# Mutating a nanobody against phosphoglycerate mutase

Target, phosphoglycerate mutase from Eurotiomycetes: MNRKVHLVRHAEGLHNLRDDPTIPDAPLSERGFDLAEDLGRRFIHDNSDSVGAMLVSPLRRAIQTSLAAFPRVLGAAHYPVNSGRGVRTGGVTLLLDPDLQEISSLACNVGSPPRELLEEFPEMGAQIGGLPSRWFEKTGLWSPARAAVAQRKIRILQRLWDVSEELQSSPDGREDIVVVTHEGIILVLVPDAEVPMGAYRTFTLVKAGTEIVLR

Starting nanobody, numbered sequentially rather than by an antibody scheme: QVQLVETGGGLVQAGGSLRLSCAASGNTPEIPMMGWYRQAPGKQRELVAAITKSGVSVYADSVQGRFTISRDNAKNAVYLQMNSLTPEDTAVYFCNADVLGRSILGRQATYWGQGTQVTVSS

The two are predicted to dock like this:
Amino acid sequence: MNRKVHLVRHAEGLHNLRDDPTIPDAPLSERGFDLAEDLGRRFIHDNSDSVGAMLVSPLRRAIQTSLAAFPRVLGAAHYPVNSGRGVRTGGVTLLLDPDLQEISSLACNVGSPPRELLEEFPEMGAQIGGLPSRWFEKTGLWSPARAAVAQRKIRILQRLWDVSEELQSSPDGREDIVVVTHEGIILVLVPDAEVPMGAYRTFTLVKAGTEIVLR
Amino acid sequence: QVQLVETGGGLVQAGGSLRLSCAASGNTPEIPMMGWYRQAPGKQRELVAAITKSGVSVYADSVQGRFTISRDNAKNAVYLQMNSLTPEDTAVYFCNADVLGRSILGRQATYWGQGTQVTVSS
């Protein structure tokens, strides 16, 4: 049992390019889209057809990275009709997880309300409709406070374990999990992990007693 | 699986109105997202309007203010009220529904109706 988790850091955002954290829920730059497509080609070259699940931050740049990078993984329903993009049969569903959003309250890290996400990503209406209405407010469960972030880590790792268990019971044999998220969350999950923008690193999900970790 | 049946299309003069209806049937889970797309001759299919189970709606710019989407969750039905119609609204209109499966993997499925013709004459 390998229980692989690929932690992906979103590609270049407009706030990175312009050094401007005041851009609300910053989208990818034009170069960021190119980097995301390159990420996808490198990923497929190295991992083939191993991915059974994908969990993505609901911040725009993470969704954009996922859609640009993974048309050979994600089901065709994630893409405009007649685009020819996405896997027609057996493609992975992109799942949105507010625990994967970036930590800080800088404007670039504050998400968009469901209506704005639906306007940009109409093909993902089912996923967007499942988001808590105020997931983006940086309060409560998703506060940047240290104690709230520690609980996010626990919830993320437990969710990864539960997804991994479901994949192992699935007959199709694709057991890898892709997580598309941000630098801050990656460091919370794996201290000292260095993942450049538009890149990923592969870890093993391990349960030691009651503790779940990525190694 | 979900089966979608559209009704309410037809011929109408410019400035007129039509109301499209679509009902989902079969062994249906809760449907988090329903909507309407349209396809004019020689054009790509495009989103017209969509609405979530909770009532959040979006519209294409070309129909904003003239069309209203609504749904009846008890009937799994979606409606499109189309006012101030112009010849540019002439198209086949398709109902769609997006669902997620109940497993933690949330497998997405998208269902389409067969379409209903709307023709707006000058």

All structures and outcomes here are model predictions, so experiments might show something different.

## Round 1: P32W/V56W/L100W/I104V

The binder's P32 (CDR1) rests on target A126, V56 (CDR2) on R115, L100 (CDR3) on A126 and Q127, and I104 (CDR3) on helical D162, V163 and E166. With tryptophan at the first three and valine at the last, the variant ranks far worse than the starting design. It has no reliable placement. Crowding is plausible, but no single mutation can be blamed.

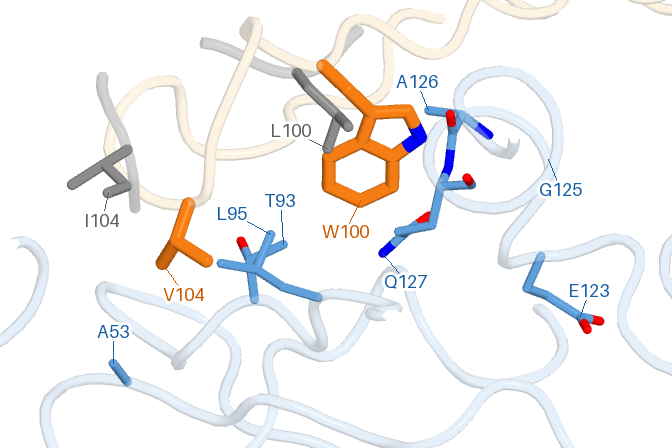
I104V and L100W overlaid on the earlier pose near target L95, A126 and Q127, with old side chains gray, new ones orange and target residues blue. Dashes in these pictures mark polar contacts in a single prediction; only those that persist from model to model count as bonds in the text.

## Round 2: M33V/V58N

In the binder, M33 (CDR1) lies against target L118 and G125, and V58 (CDR2) against L118 and E119. Predicted binding is reduced, and the pose becomes uncertain. A shorter valine and a polar asparagine may both cover hydrophobic L118 less well.

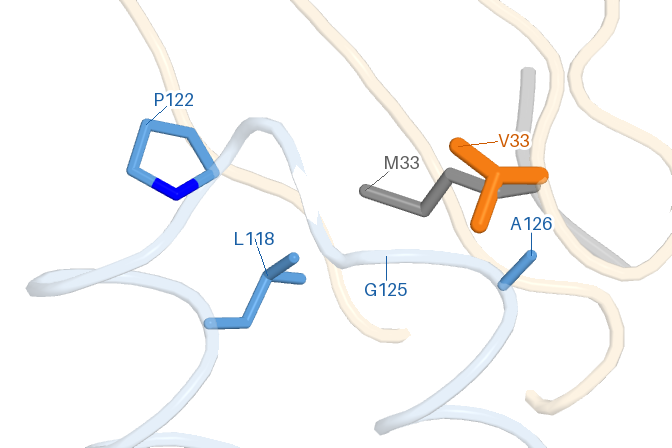
M33V beside target L118, P122 and G125.

## Round 3: M33E/T110L

Binder M33 is mutated again, along with T110 (CDR3), which grazes target A77. The pair is far inferior by the score and cannot be placed reliably. Glutamate probably suits the greasy L118 surface poorly, though T110L may contribute.

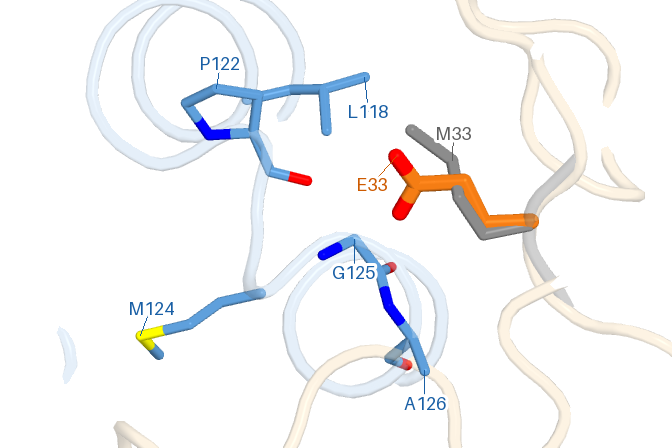
M33E overlaid on the earlier pose, near target L118 and G125.

## Round 4: R107K

The binder's R107 (CDR3) sits near another positive charge, target R174. The ranking is essentially unchanged, and the incumbent stays. Lysine keeps the same charge near R174, so any repulsion presumably persists.

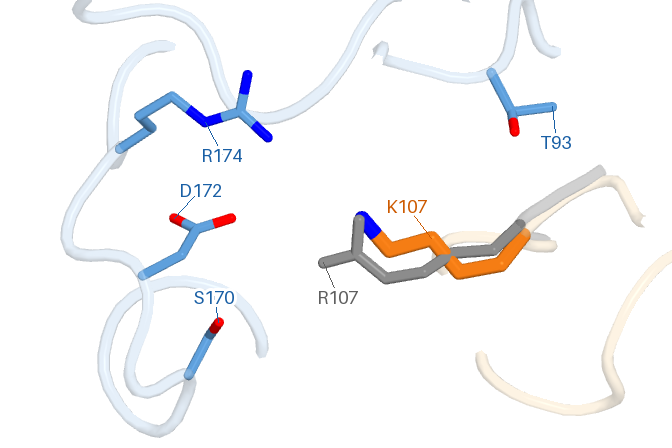
R107K with target T93, D172 and R174.

## Round 5: L100W/T110V

Binder L100 contacts target A126 and Q127, while T110 only brushes A77. This variant ranks far worse, with no trustworthy pose. Tryptophan at 100 is shared with round 1, which makes it a suspect without isolating it.

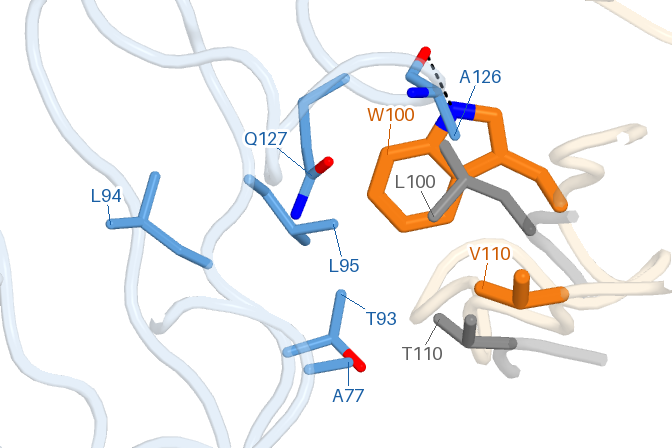
L100W and T110V near target A77, A126 and Q127.

## Round 6: L100F

Phenylalanine alone replaces the binder leucine facing target A126 and Q127. Predicted binding is greatly reduced, and again no pose is dependable. Together with the tryptophan variants, this suggests that the site has room for a flexible aliphatic chain but not an aromatic ring.

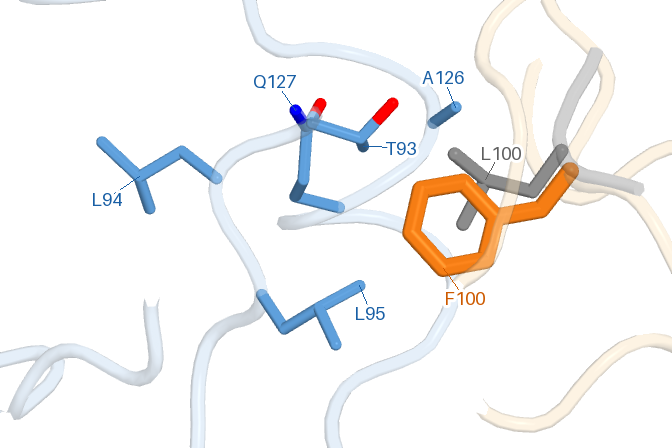
L100F beside target L95, A126 and Q127.

## Round 7: S57D/L105R

Binder S57 (CDR2) skims target R115, and L105 (CDR3) leans on E166 and L167. The variant ranks far better and becomes the incumbent.

In a shifted pose, R105 forms a salt bridge with target D172, hydrogen-bonds to S170 and the backbones of L167 and R174, and lies along L167, despite R174's nearby positive charge. D57 has no steady contact. The binder also gains contacts with target G129 and P114, while its framework leaves V81 and P122. Arginine's polar network is a likely contributor, but the two mutations are not separated here.

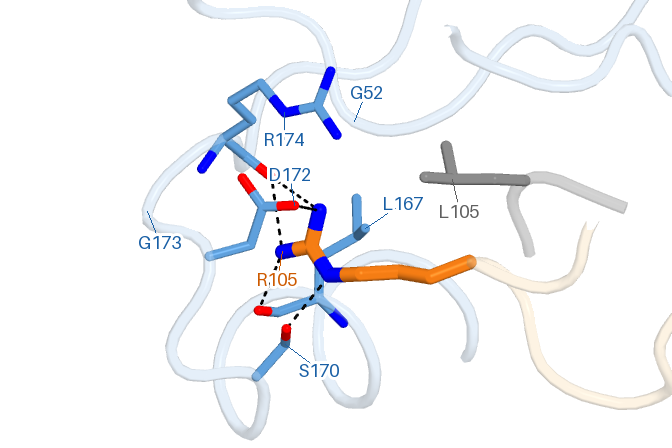
L105R near target L167, S170, D172 and R174, with the old binder overlaid on the new pose.

## Round 8: I104P/Q108L

Binder I104 now touches target A53, V163, E166 and L167, with a backbone hydrogen bond to E166. Q108 (CDR3) contacts target A77 and hydrogen-bonds to H78, Q127 and the E123 backbone. The double mutant is inferior by the score.

The pose moves, leaving P104 against only D162 and V163, and L108 against T93 with a backbone hydrogen bond. Losing the earlier hydrogen bonds at both positions may explain the decline.

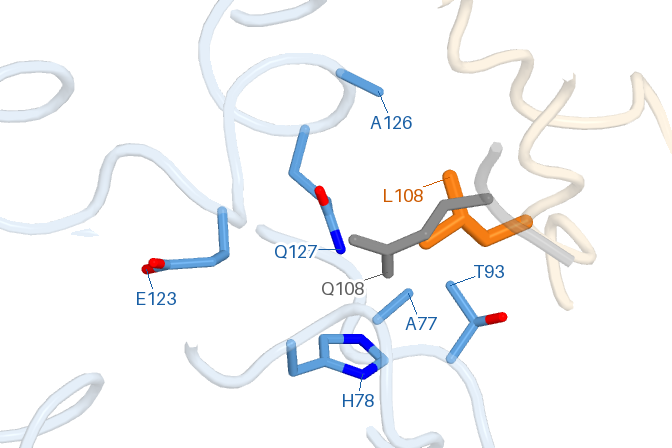
Q108L among target H78, T93, E123 and Q127.

## Round 9: Q108L

Binder Q108, bonded to target H78, Q127 and E123, now changes alone. The result ranks far worse than the incumbent. Leucine touches A77 and T93 but cannot replace the amide's hydrogen bonds, which appear to matter in this background. The contacts do not explain why adding I104P softened the loss.

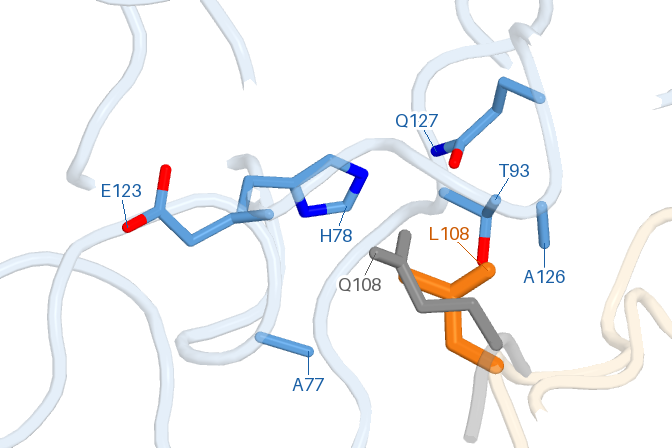
Q108L with target A77, H78, T93 and Q127.

## Round 10: V56F/I104V/R105N/G106R

On the binder, V56 meets target P114 and S133, I104 the V163–L167 stretch, R105 the loop around D172, and G106 (CDR3) bonds to T93 through its backbone. Predicted binding is sharply reduced.

F56 keeps its partners, and R106 keeps the backbone bond while adding target L95. However, V104 retains only E166, and N105 has no lasting contact. The weakened CDR3 grip is a likely cause, though the mutations cannot be separated.

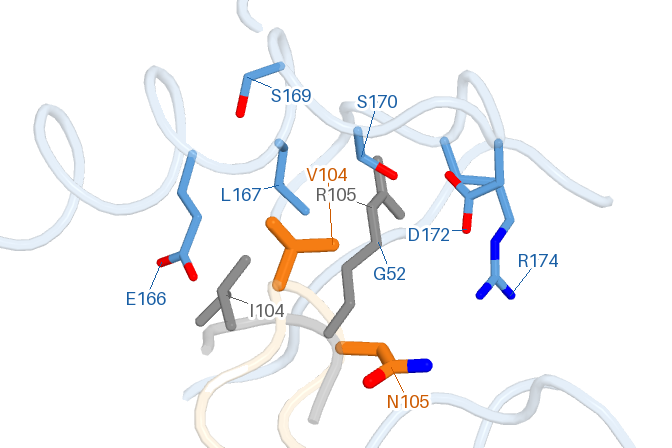
I104V and R105N near target E166, L167 and D172.

## Round 11: V56I

The binder valine against target P114 and S133 gains a methylene group. By the score, the variant is far inferior. I56 contacts target R115 instead, and binder D57 gains a salt bridge there, while binder D98 loses target G125 and Q108 loses its packing against H78. These exchanges do not clearly account for so large a drop.

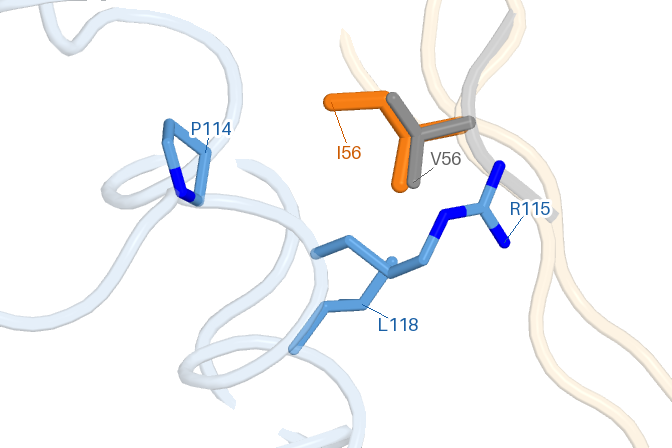
V56I near target P114, R115 and L118, with the old binder overlaid on the new pose.

## Round 12: R105I

Binder R105 holds the salt bridge to target D172 and the surrounding hydrogen bonds. Its replacement ranks far worse. The pose shifts and I105 settles on target E166 and L167. In this background, nonpolar contact apparently cannot make up for the polar network, which supports arginine's role in round 7.

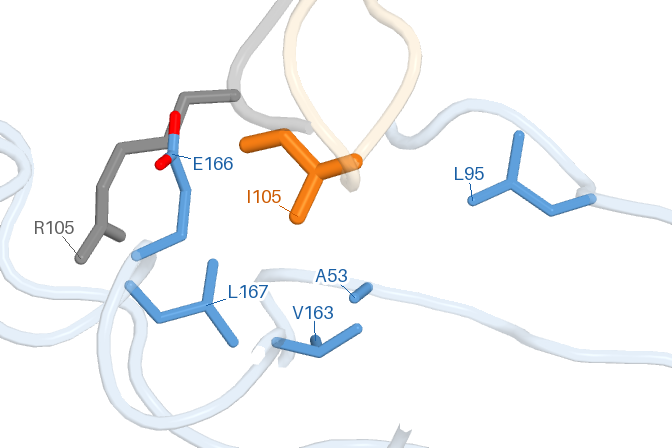
R105I near target V163, E166 and L167, with the old binder overlaid on the new pose.

## Round 13: R105I/R107K

The same substitution of the D172-bound arginine is paired with a change at binder R107, which now just reaches target T93. Predicted binding is again much reduced. In a shifted pose, I105 touches E166 and L167, and K107 sits near the like charge of target R174. Lysine seems to offer no compensation.

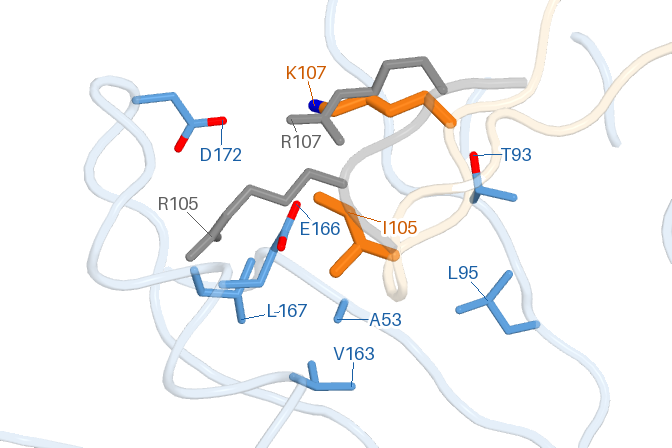
R105I and R107K near target T93, E166, L167 and D172, with the old binder overlaid on the new pose.

## Round 14: G106P

Binder G106 makes a backbone hydrogen bond to target T93. With proline, the design ranks far worse and loses any reliable placement. Proline lacks a backbone NH and restricts the loop's shape, and either could disrupt that bond. Arginine preserved it in round 10.

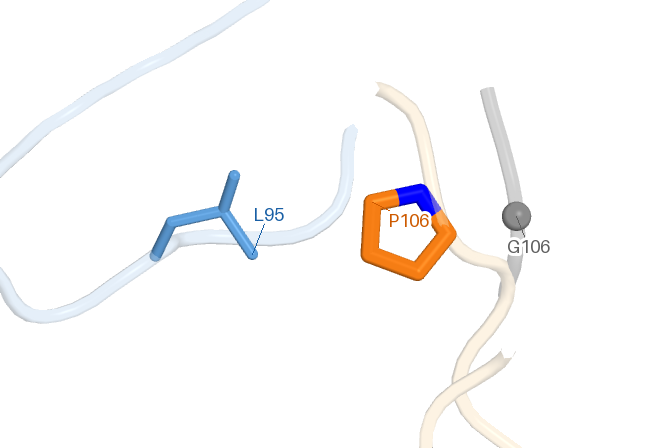
G106P beside target L95.

## Round 15: P29S/S54N/D98Q/V99T

Binder P29 (CDR1) has no steady partner, and S54 (CDR2) grazes target S133. In CDR3, D98 rests on target G125 and A126, and V99 brushes A126. The variant is superior by the score, and all four mutations enter the incumbent.

Q98 hydrogen-bonds to the target backbone at P122, G125 and A126 and contacts E123. S29 remains free, while N54 and T99 only skim G129 and A126. The pose shifts, restoring framework contact with target V81 and N82. Glutamine is the likeliest contributor, since it reaches farther than aspartate and can donate hydrogen bonds, but it is not tested alone.

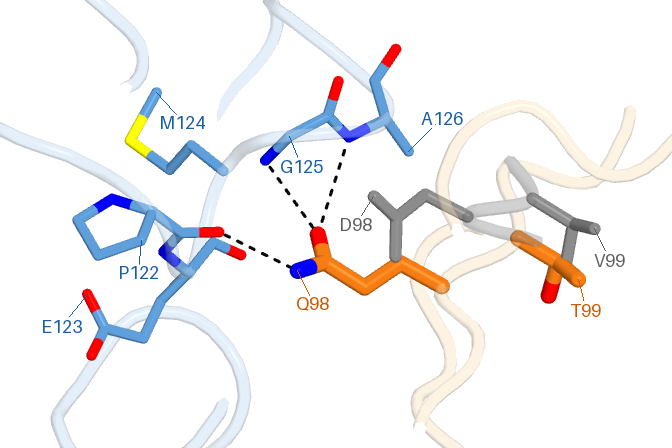
D98Q and V99T beside target P122, E123, G125 and A126.

## Round 16: R105I

In the new incumbent, binder R105 still pairs with target D172 and bonds to the backbones of L167, S170 and R174, close to R174's positive charge. This time predicted binding is improved, and I105 is carried forward.

Isoleucine nestles against target A53, E166 and L167. Binder L100 gains target L95 and Q108 gains a bond to the H78 backbone, although I104 loses its bond to E166. The reversal from round 12 suggests that the round 15 mutations let isoleucine sit better, reaching A53 as it did not before.

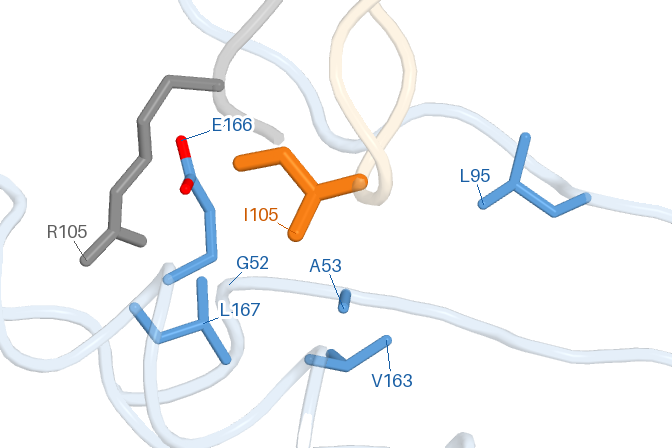
R105I near target A53, E166 and L167, with the old binder overlaid on the new pose.

## Round 17: P32G/I104V/Q108L/A109E

Binder P32 touches target A126, I104 touches D162, V163 and E166, and Q108 bonds to H78, T93, E123 and Q127. A109 (CDR3) has no steady contact. Predicted binding is about unchanged, so the incumbent stays.

G32 only grazes the target, V104 loses D162, and E109 stays free. L108 keeps the T93 backbone bond and fits against A77, H78, T93 and Q127, more broadly than in round 9. That packing may offset the lost hydrogen bonds, though the other mutations cloud the comparison.

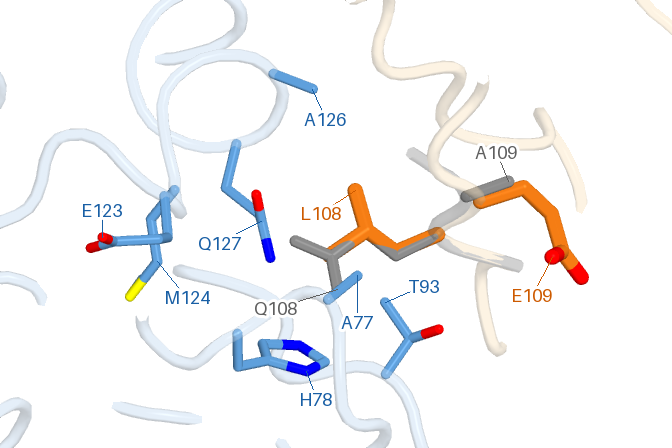
Q108L and A109E near target A77, H78, T93 and Q127.

## Round 18: Q108N

The binder amide linking target H78, Q127 and the E123 backbone is shortened by one carbon. It ranks about level with the incumbent, which is kept. N108 gives up Q127 and E123 but hydrogen-bonds to H78 and T93, and binder R107 gains a backbone bond to T93. The new bonds may balance the losses.

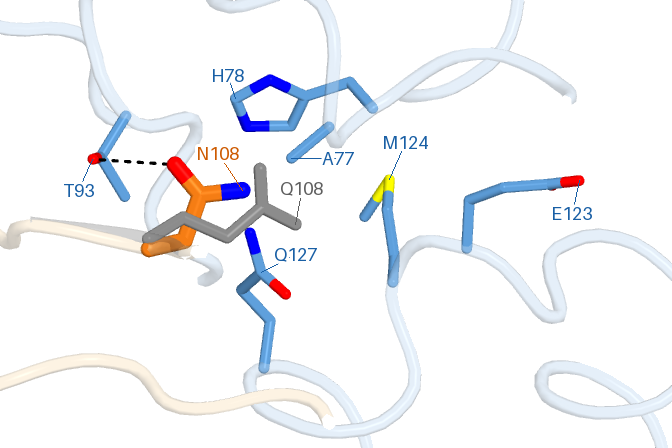
Q108N with target H78, T93, E123 and Q127.

## What this target wants from a binder

The best design comes from round 16, carries P29S/S54N/S57D/D98Q/V99T/L105I, and ranks far better than the start, with a confidently predicted interface.

Final sequence: QVQLVETGGGLVQAGGSLRLSCAASGNTSEIPMMGWYRQAPGKQRELVAAITKNGVDVYADSVQGRFTISRDNAKNAVYLQMNSLTPEDTAVYFCNAQTLGRSIIGRQATYWGQGTQVTVSS

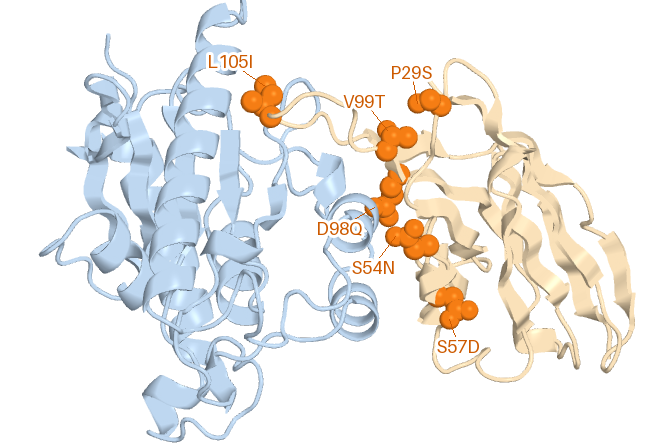
The final complex, with the target pale blue, the binder pale orange and side chains that differ from the start as orange spheres.

The predictions favor a largely aliphatic CDR3: L100 against target L95, A126 and Q127, and I104 and I105 against the D162–L167 helix, with I105 also reaching A53. Position 105 depends on context, preferring arginine toward target D172 before the round 15 mutations and isoleucine afterward.

Amides supply polar anchors. Binder Q98 bonds to the target backbone around G125, and glutamine or asparagine at 108 bonds to H78. Leucine at 108 holds level only in the later background, alongside other mutations.

Elsewhere, the favored design keeps hydrophobic M33 and V58 on target L118, and small V56 beside D57, which ends up salt-bridged to target R115. Framework Q44, R45, L47 and W112 cover target V81, N82 and P122.

The predictions argue against aromatics at binder position 100, proline at 106 and, in the background tested, isoleucine at 56. Shortening or charging M33 also looks unfavorable, though it was only tried in combination.